# Fitting a helical minibinder to an NlpC/P60 domain

The starting design is an 88-residue minibinder with three helices, lying across an NlpC/P60 domain-containing protein from the Terrabacteria group. All structures here are models, so every effect on binding is a prediction and has not been measured.

Target sequence: MASRSSYRLDELFQRTVQPLLGVPYRWGGASPSGFDCSGFTQYVYKKFDVSLPRTASQQFEKGTKVSTSSMQPGDLVFFDTGGGSISHVGIYMGAGKMAHAASGQGSVKINSIDWYLNHYRVVGVKRYL

Starting binder sequence: EDDMDAHIAELEELASTEEELKALADFEKFNAQFNKADSEMMGLPEAGNKDEAIIQPFLAKERVYKRKQRKAYKKLKSLVAKRLGLNQ

Modelled complex:
Amino acid sequence: MASRSSYRLDELFQRTVQPLLGVPYRWGGASPSGFDCSGFTQYVYKKFDVSLPRTASQQFEKGTKVSTSSMQPGDLVFFDTGGGSISHVGIYMGAGKMAHAASGQGSVKINSIDWYLNHYRVVGVKRYL
Amino acid sequence: EDDMDAHIAELEELASTEEELKALADFEKFNAQFNKADSEMMGLPEAGNKDEAIIQPFLAKERVYKRKQRKAYKKLKSLVAKRLGLNQ
Repeated sequence: MASRSSYRLDELFQRTVQPLLGVPYRWGGASPSGFDCSGFTQYVYKKFDVSLPRTASQQFEKGTKVSTSSMQPGDLVFFDTGGGSISHVGIYMGAGKMAHAASGQGSVKINSIDWYLNHYRVVGVKRYL
Repeated sequence: EDDMDAHIAELEELASTEEELKALADFEKFNAQFNKADSEMMGLPEAGNKDEAIIQPFLAKERVYKRKQRKAYKKLKSLVAKRLGLNQ
């Protein structure tokens, strides 16, 4: 294993997420055969030996609270996309980017997080690392 | 408080009555309408240079369909729970 100085969170999450880009969105999905939003975060975090709960709401109930101004790569960002409660979660990747399984886009994508922060209610940010 | 997409797969397997299947079909329809609005909005130039007057009608559609989708989900969940003797 390389020394601690060789590893950056943004590089680690990028390496983990890169092979998952394009995996289809699937209700109840938690594997590379198909993901929903919280199944994707759960799968990615399993690679870091962190067992996230299955649903976005449960994932929001744990972890360390972080402000949106203090996000770091790996933080989970939770949104209400219009229904009045948490309905989406993504992984902040650093540099203004978010990795997520996007129902409307049909697959795992990396998008600008600023667009989401500006147009959906941010329920909060949680840190697990 | 539950994530609809995480739980709907189980309800899909359990749904069997005509009312339950109709509620599931409604859930699927409103999900598809949400996804269509989202896809059209995200398909606008990726530079994100569209002003709010262009974006807001799509967001309004998303809110309507997400709310209708959640209503269908709750109806389906309630019907299945009652038939199986579950209190949820």

The binder's N-terminal loop and helix 1 sit by target Y25, W27 and T55. Helix 2 runs from target W27 past S103 and G104 to W115. Helix 3 returns over target H119 and Y120 to a glycine-rich loop spanning T81 to S85.

Each design below makes substitutions in the binder and is compared with the reference, meaning the best design up to that point. At first, this is the starting design.

## The glycine-rich loop

What happens when F34L and R63Y are made together? In the reference, binder F34 rests against target T81, and binder R63 against target G82. Predicted binding is greatly reduced, and the model cannot place the binder reliably. Leucine may cover less of the loop than the ring does, and tyrosine may be too rigid to lie along it as arginine can, but their effects cannot be separated.

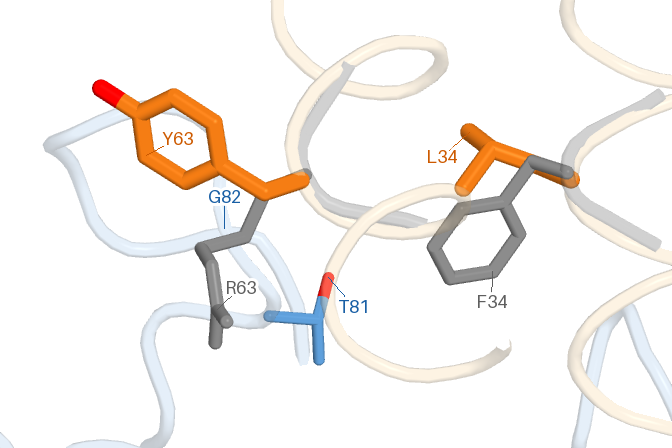
R63Y and F34L near target T81 and G82, with the variant overlaid on the earlier pose; old side chains are gray, new ones orange and target residues blue. The close-ups each come from a single predicted structure, whose polar contacts are dashed; only those that persist from model to model count as bonds in the text.

How does the binder fare with E52L, K66N and R70H? Binder E52 hydrogen-bonds to target H119, and binder K66 lies along target G82 and G83. Binder R70 hydrogen-bonds to target S85 and the backbone of G83. The set is predicted to weaken binding sharply, with no dependable pose. Leucine's side chain cannot hydrogen-bond, and the shorter asparagine and histidine may fall short of the loop.

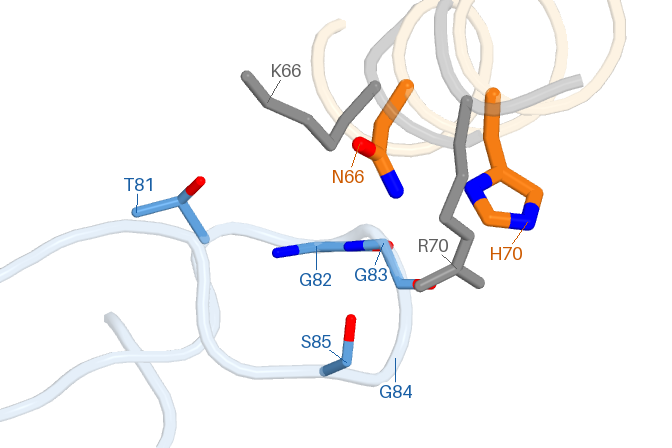
K66N and R70H beside target T81 through S85, with the variant overlaid on the earlier pose.

## The T55 patch and the H119 side

What do D3N, E52Q and L59F do? Binder D3 touches target T55, binder E52 bonds to target H119, and binder L59 nestles against target H119 and Y120. Predicted binding is greatly reduced, and the binder's placement becomes uncertain. The two amides keep the shape of the acids they replace but lose the charge, while phenylalanine adds bulk. Either kind of change could be responsible.

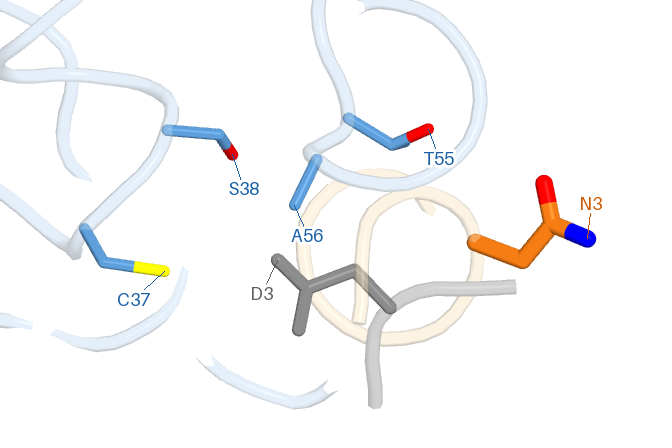
D3N near target C37, S38, T55 and A56, with the variant overlaid on the earlier pose.

What about the aromatic pair D3Y and S39H? Binder D3 sits against target T55, while binder S39 only grazes target G104. Together they are predicted to weaken binding severely, and no trustworthy complex emerges. Rings may crowd sites that held small side chains, and tyrosine also removes the negative charge at binder position 3.

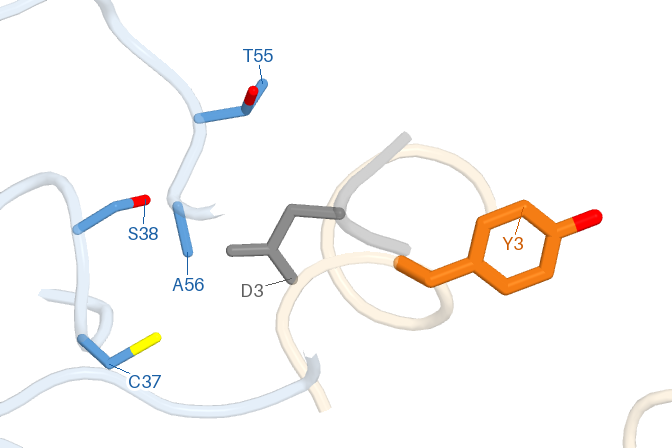
D3Y near target C37, S38, T55 and A56.

Where do A6I, M41L and L59G lead? Binder A6 lightly brushes target G28, D36, R54 and T55. Binder M41 leans on target W115, and binder L59 on target H119 and Y120. The result is a large reduction in predicted binding, without a settled pose. Isoleucine may not fit where alanine does, and glycine both removes a hydrophobic side chain and tends to loosen a helix.

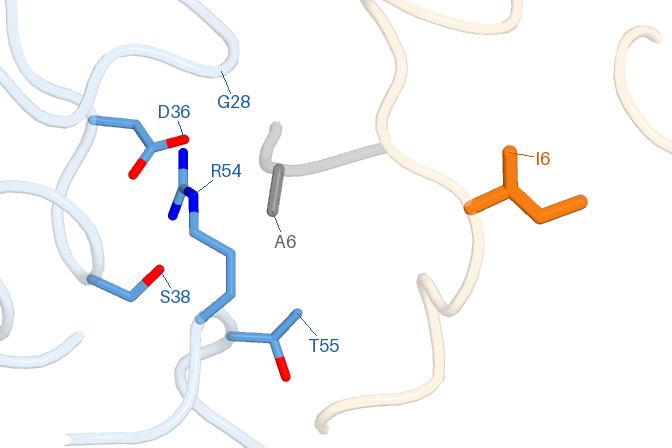
A6I among target G28, D36, S38, R54 and T55, with the variant overlaid on the earlier pose.

What is the effect of D3V, F34I and E52Q? The original binder residues meet target T55, T81 and H119, respectively, the last through a hydrogen bond. Predicted binding is heavily reduced, and the model finds no convincing arrangement. Losing two acids may matter, as may trading a flat ring for a branched side chain.

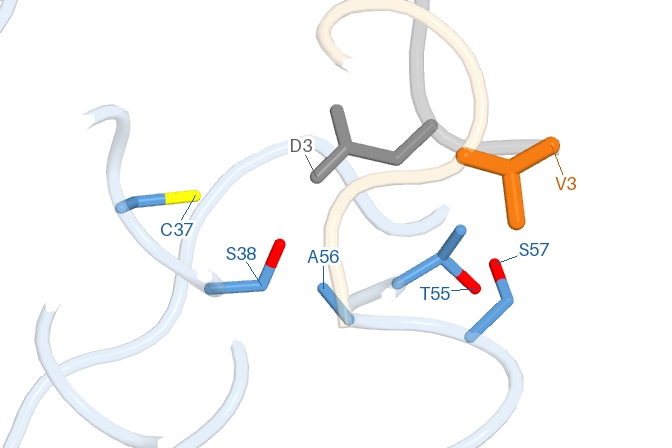
D3V near target C37, S38, T55, A56 and S57, with the variant overlaid on the earlier pose.

## Around W27 and W115

How do D5A and R70Y affect the complex? Binder D5 hydrogen-bonds to target Y25, touches Y25 and W27, and forms a backbone-to-backbone bond with target G28. Binder R70 bonds to target G83 and S85. The pair is predicted to weaken binding. Binder A5 keeps the backbone bond and touches target W27 and D36, but the bond to Y25 is gone, and binder Y70 makes no lasting contact. Nearby, binder Q69 replaces E28 as a partner of target W27. The lost side-chain hydrogen bonds are the likeliest cause.

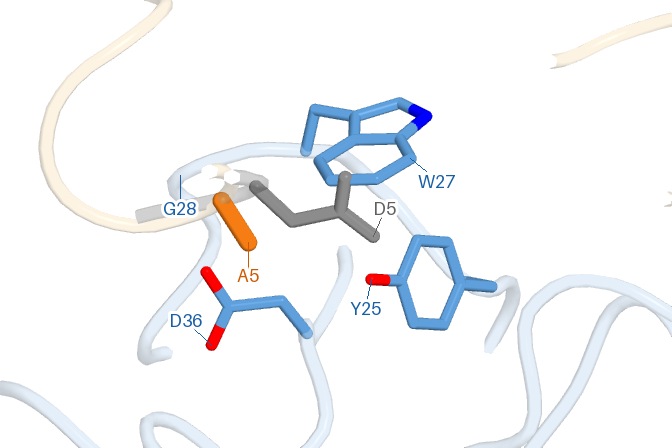
D5A beside target Y25, W27, G28 and D36.

What follows from I8L and K66G? Binder I8 presses against target W27, and binder K66 against target G82 and G83. Predicted binding is greatly reduced, with no reliable pose to inspect. Glycine removes the long side chain that covered the loop and may destabilize helix 3, though leucine's different branching could also contribute.

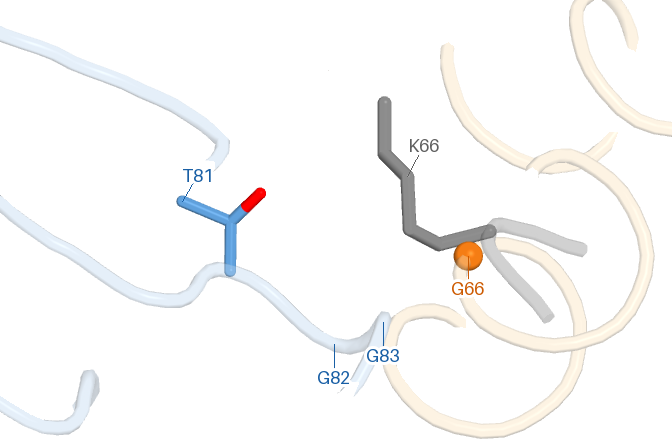
K66G beside target T81, G82 and G83.

How does a design with D5P, E52N and L59W compare? Binder D5 engages target Y25, W27 and G28, binder E52 bonds to target H119, and binder L59 touches target H119 and Y120. These substitutions are predicted to weaken binding drastically, leaving the docking unresolved. Proline has neither a backbone NH nor a polar side chain. Asparagine has less reach than glutamate, and tryptophan may overfill leucine's place.

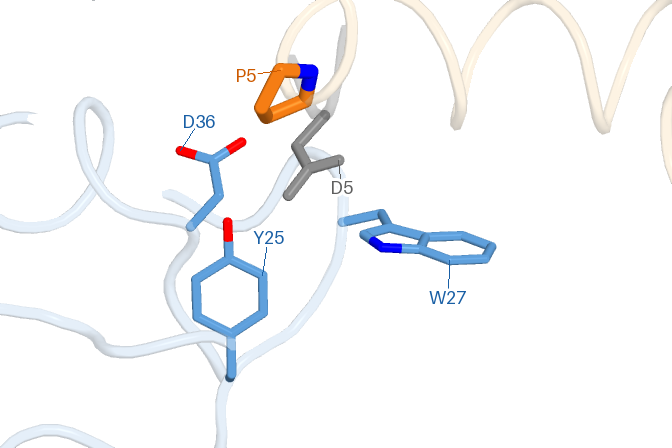
D5P near target Y25, W27 and D36, with the variant overlaid on the earlier pose.

What does P45V do on its own? Binder P45, in helix 2, has no consistent contact with the target. Predicted binding is improved, and this design becomes the reference. Binder V45 now rests against target W115, extending a hydrophobic patch that includes binder M41 and M42. Added coverage of the indole ring is a likely reason, and removing proline may also steady the end of the helix.

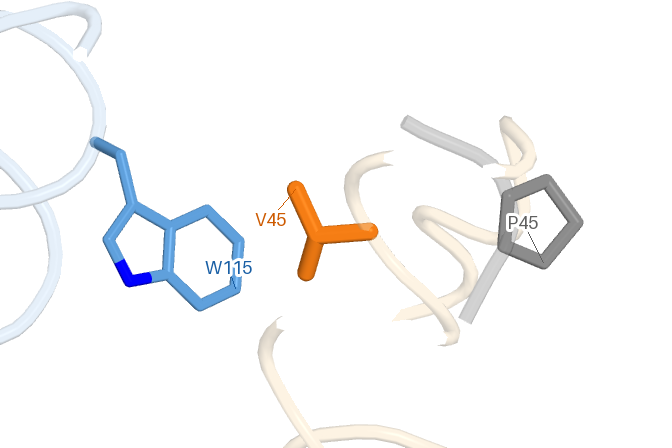
P45V beside target W115, with the old binder overlaid on the new pose.

What comes of adding I8V, E52T and Q56Y? Binder I8 contacts target W27, binder E52 hydrogen-bonds to target H119, and binder Q56 just skims that histidine. Predicted binding is sharply reduced. Binder V8 still meets target W27 and binder Y56 lies against target H119, but binder T52 loses steady contact. The ring contact may be a poor trade for the hydrogen bond, and the smaller valine may cover the tryptophan less well.

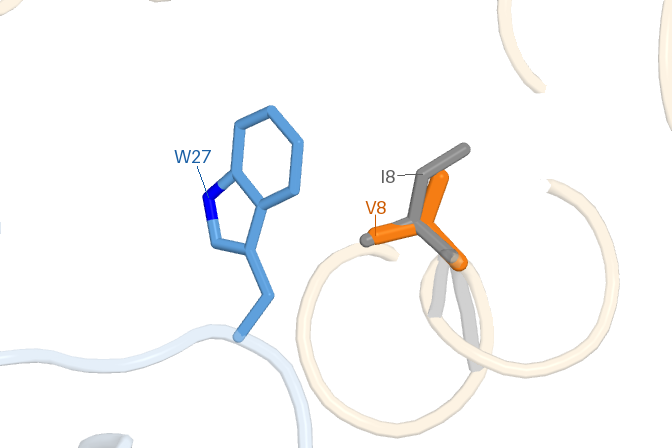
I8V beside target W27.

And how do I8M and Q69E perform? Binder I8 touches target W27, whereas binder Q69 has no regular partner on the target. The pair is predicted to strengthen binding, so both substitutions enter the reference. Binder M8 keeps the tryptophan contact, binder E69 stays clear of the target, and binder E1 gains a backbone hydrogen bond to target S57. Flexible methionine may mold to the ring better, but the gain belongs to the pair.

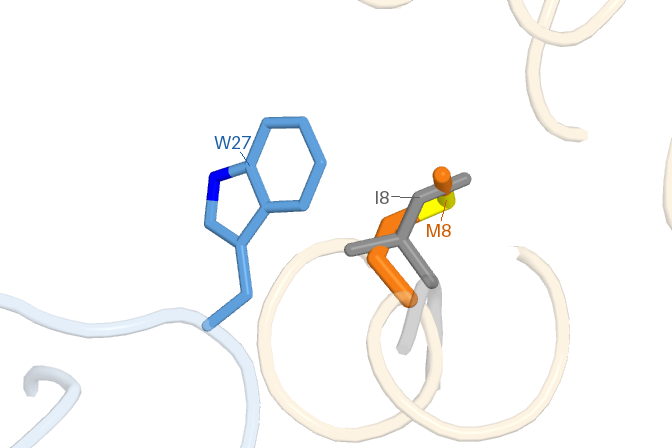
I8M beside target W27.

## The N-terminus and the edges of the interface

What does the charge reversal E1K do? Binder E1 bonds through its backbone to target S57 and lies near target E61, another negative residue. Predicted binding is reduced. Binder K1 only brushes target S57, and the hydrogen bond disappears. Lysine removes a possible repulsion, but it may also shift the flexible terminus away. Nearby charges alone are a poor guide here.

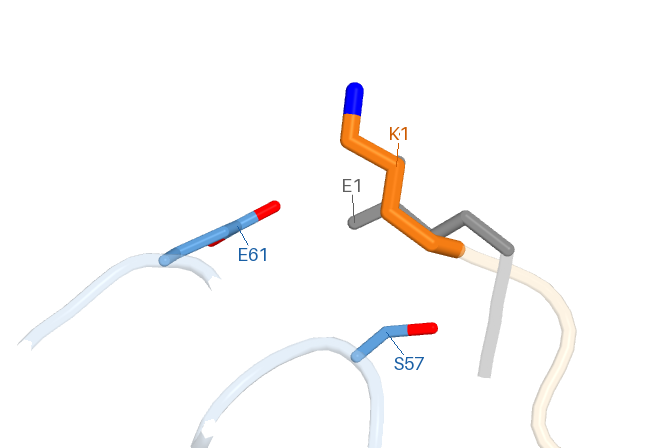
E1K near target S57 and E61.

What changes with E28K, K50E and I54V? Binder E28 lies against target W27, while binder K50 and I54 make no steady target contact. Predicted binding is improved, and all three join the reference. Binder K28 still touches target W27, binder E50 and V54 remain off the interface, and binder I55 slips back from target W115. Lysine could form a cation–π interaction with the indole, although no design tests it alone.

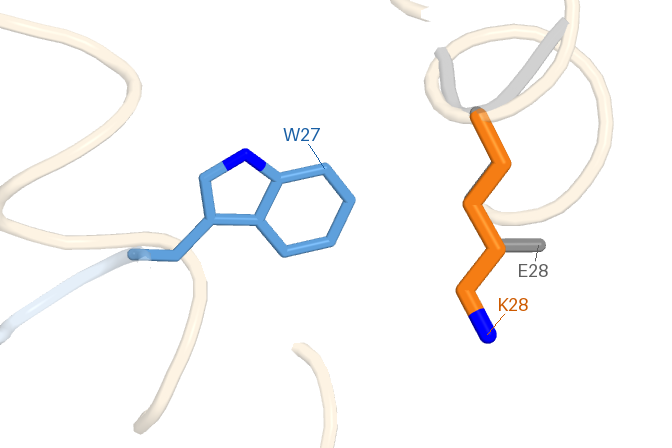
E28K beside target W27.

How does the new reference respond to D3T, V45L and I55T? Binder D3 now sits against target T55 and A56, hydrogen-bonding to T55 and to the backbone of A56 and S57. Binder V45 contacts target W115, and binder I55 grazes target W115 and H119. The combination is predicted to weaken binding greatly. Binder T3 keeps only faint contacts, and binder E52 loses its bond to target H119. Binder L45, T55 and L59 touch target W115, while binder M42 moves from it to Y116. The hydrophobic patch is thus rearranged, and the lost polar bonds are the more likely cost.

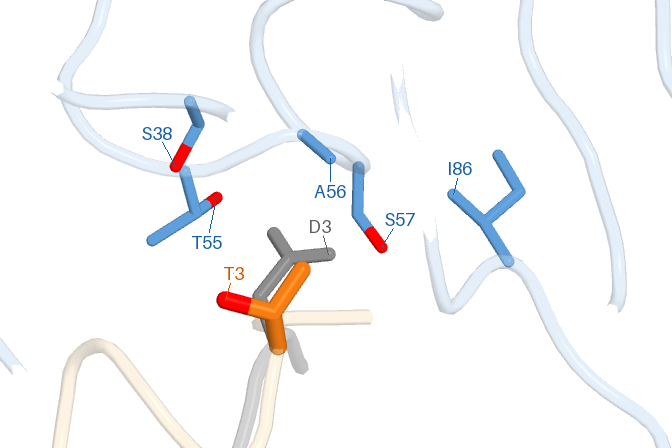
D3T near target S38, T55, A56, S57 and I86.

What does K75A do to helix 3? Binder K75 has no persistent target contact. Predicted binding is essentially unchanged, and the reference stays. Binder A75 is also off the interface, and binder D3 merely trades its packing with target A56 for a hydrogen bond to S57. Position 75 probably lies too far away to matter much.

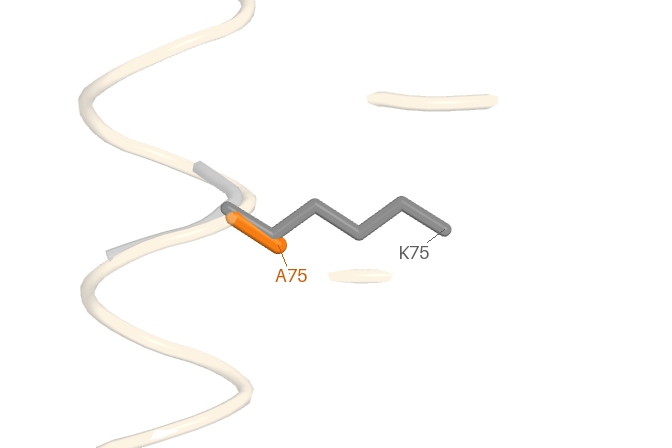
K75A, with no target residue near enough to draw.

What about E1M, S39G and N87H together? In this reference, binder E1 only skims target S57 and S85, binder S39 grazes target G104, and binder N87 has no stable contact. Predicted binding is about the same, so none is kept. Binder M1 reaches target S87, binder G39 still grazes target G104, and binder H87 stays away. Binder D3 and E46 gain hydrogen bonds to target S57 and N111, respectively, and binder M42 touches target Y116. The contacts do not explain why these additions bring no clear gain.

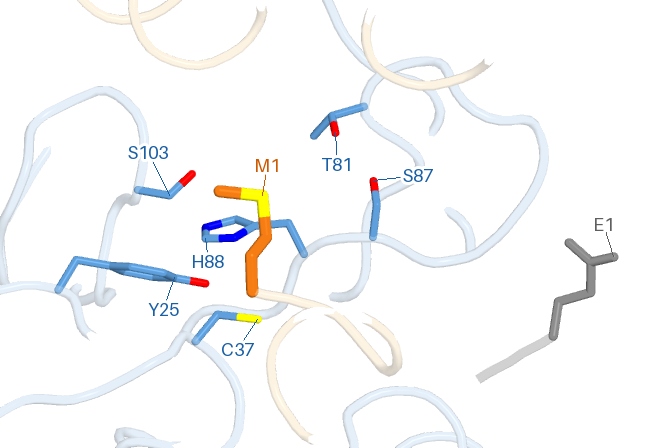
E1M with target Y25, C37, T81, S87, H88 and S103, with the old binder overlaid on the new pose.

How does E1M behave alongside V64K? Binder E1 lightly touches target S57 and S85, and binder V64 has no steady partner on the target. Predicted binding is effectively unchanged, and the reference is retained. Neither binder M1 nor K64 holds a contact, which suggests that methionine has no fixed seat at this mobile terminus.

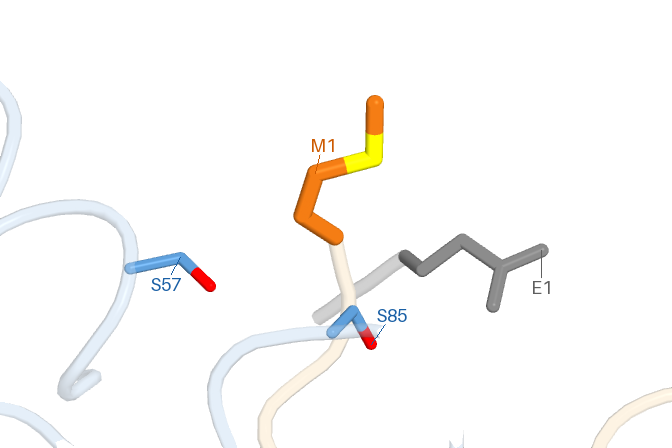
E1M near target S57 and S85.

## The whole interface

The best design overall carries I8M, E28K, P45V, K50E, I54V and Q69E. Its predicted binding is greatly improved over the start, and its interface is modeled with confidence.

Final binder sequence: EDDMDAHMAELEELASTEEELKALADFKKFNAQFNKADSEMMGLVEAGNEDEAVIQPFLAKERVYKRKERKAYKKLKSLVAKRLGLNQ

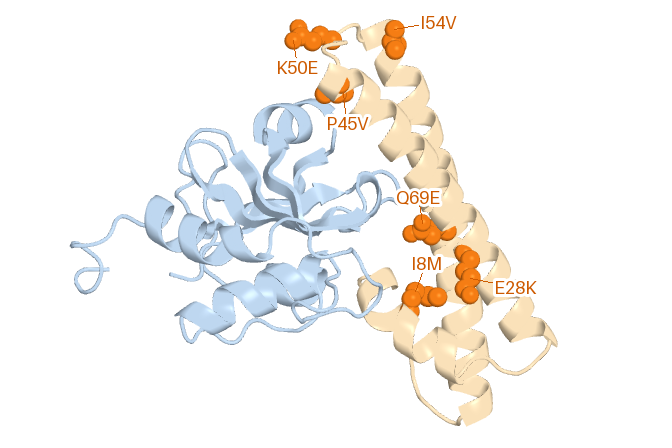
The final complex, with the target pale blue, the binder pale orange and side chains that differ from the start as orange spheres.

The predictions favor a binder that covers both target tryptophans. Around target W27, they favor methionine at binder position 8 and lysine at 28, each introduced with other substitutions, alongside binder F27 and N31. Around target W115, they favor the flexible binder M41 and M42 with a compact hydrophobic valine at 45, the one gain traced to a single substitution.

Polar side chains of suitable reach surround these patches. Binder D3 bonds to target T55 through S57, and binder D5 to target Y25. Binder N35 bonds to target S103 and G104, binder D38 and E62 to target Y120, and binder E52 to target H119. The glycine-rich loop is met by the ring of binder F34 and the long side chains of binder R63, K66, R67 and R70. Binder A6 stays small, its backbone bonded to target D36, and binder L59 supplies a midsized hydrophobic group against target H119 and Y120.

The predictions argue against removing the acids at binder positions 3, 5 and 52, replacing K66 or R70, or changing the size of L59. These warnings come from combined substitutions, so no single position is proven essential. Lysine at binder position 1 is disfavored on its own, while methionine there and the substitutions at 64, 75 and 87 offer no clear predicted benefit.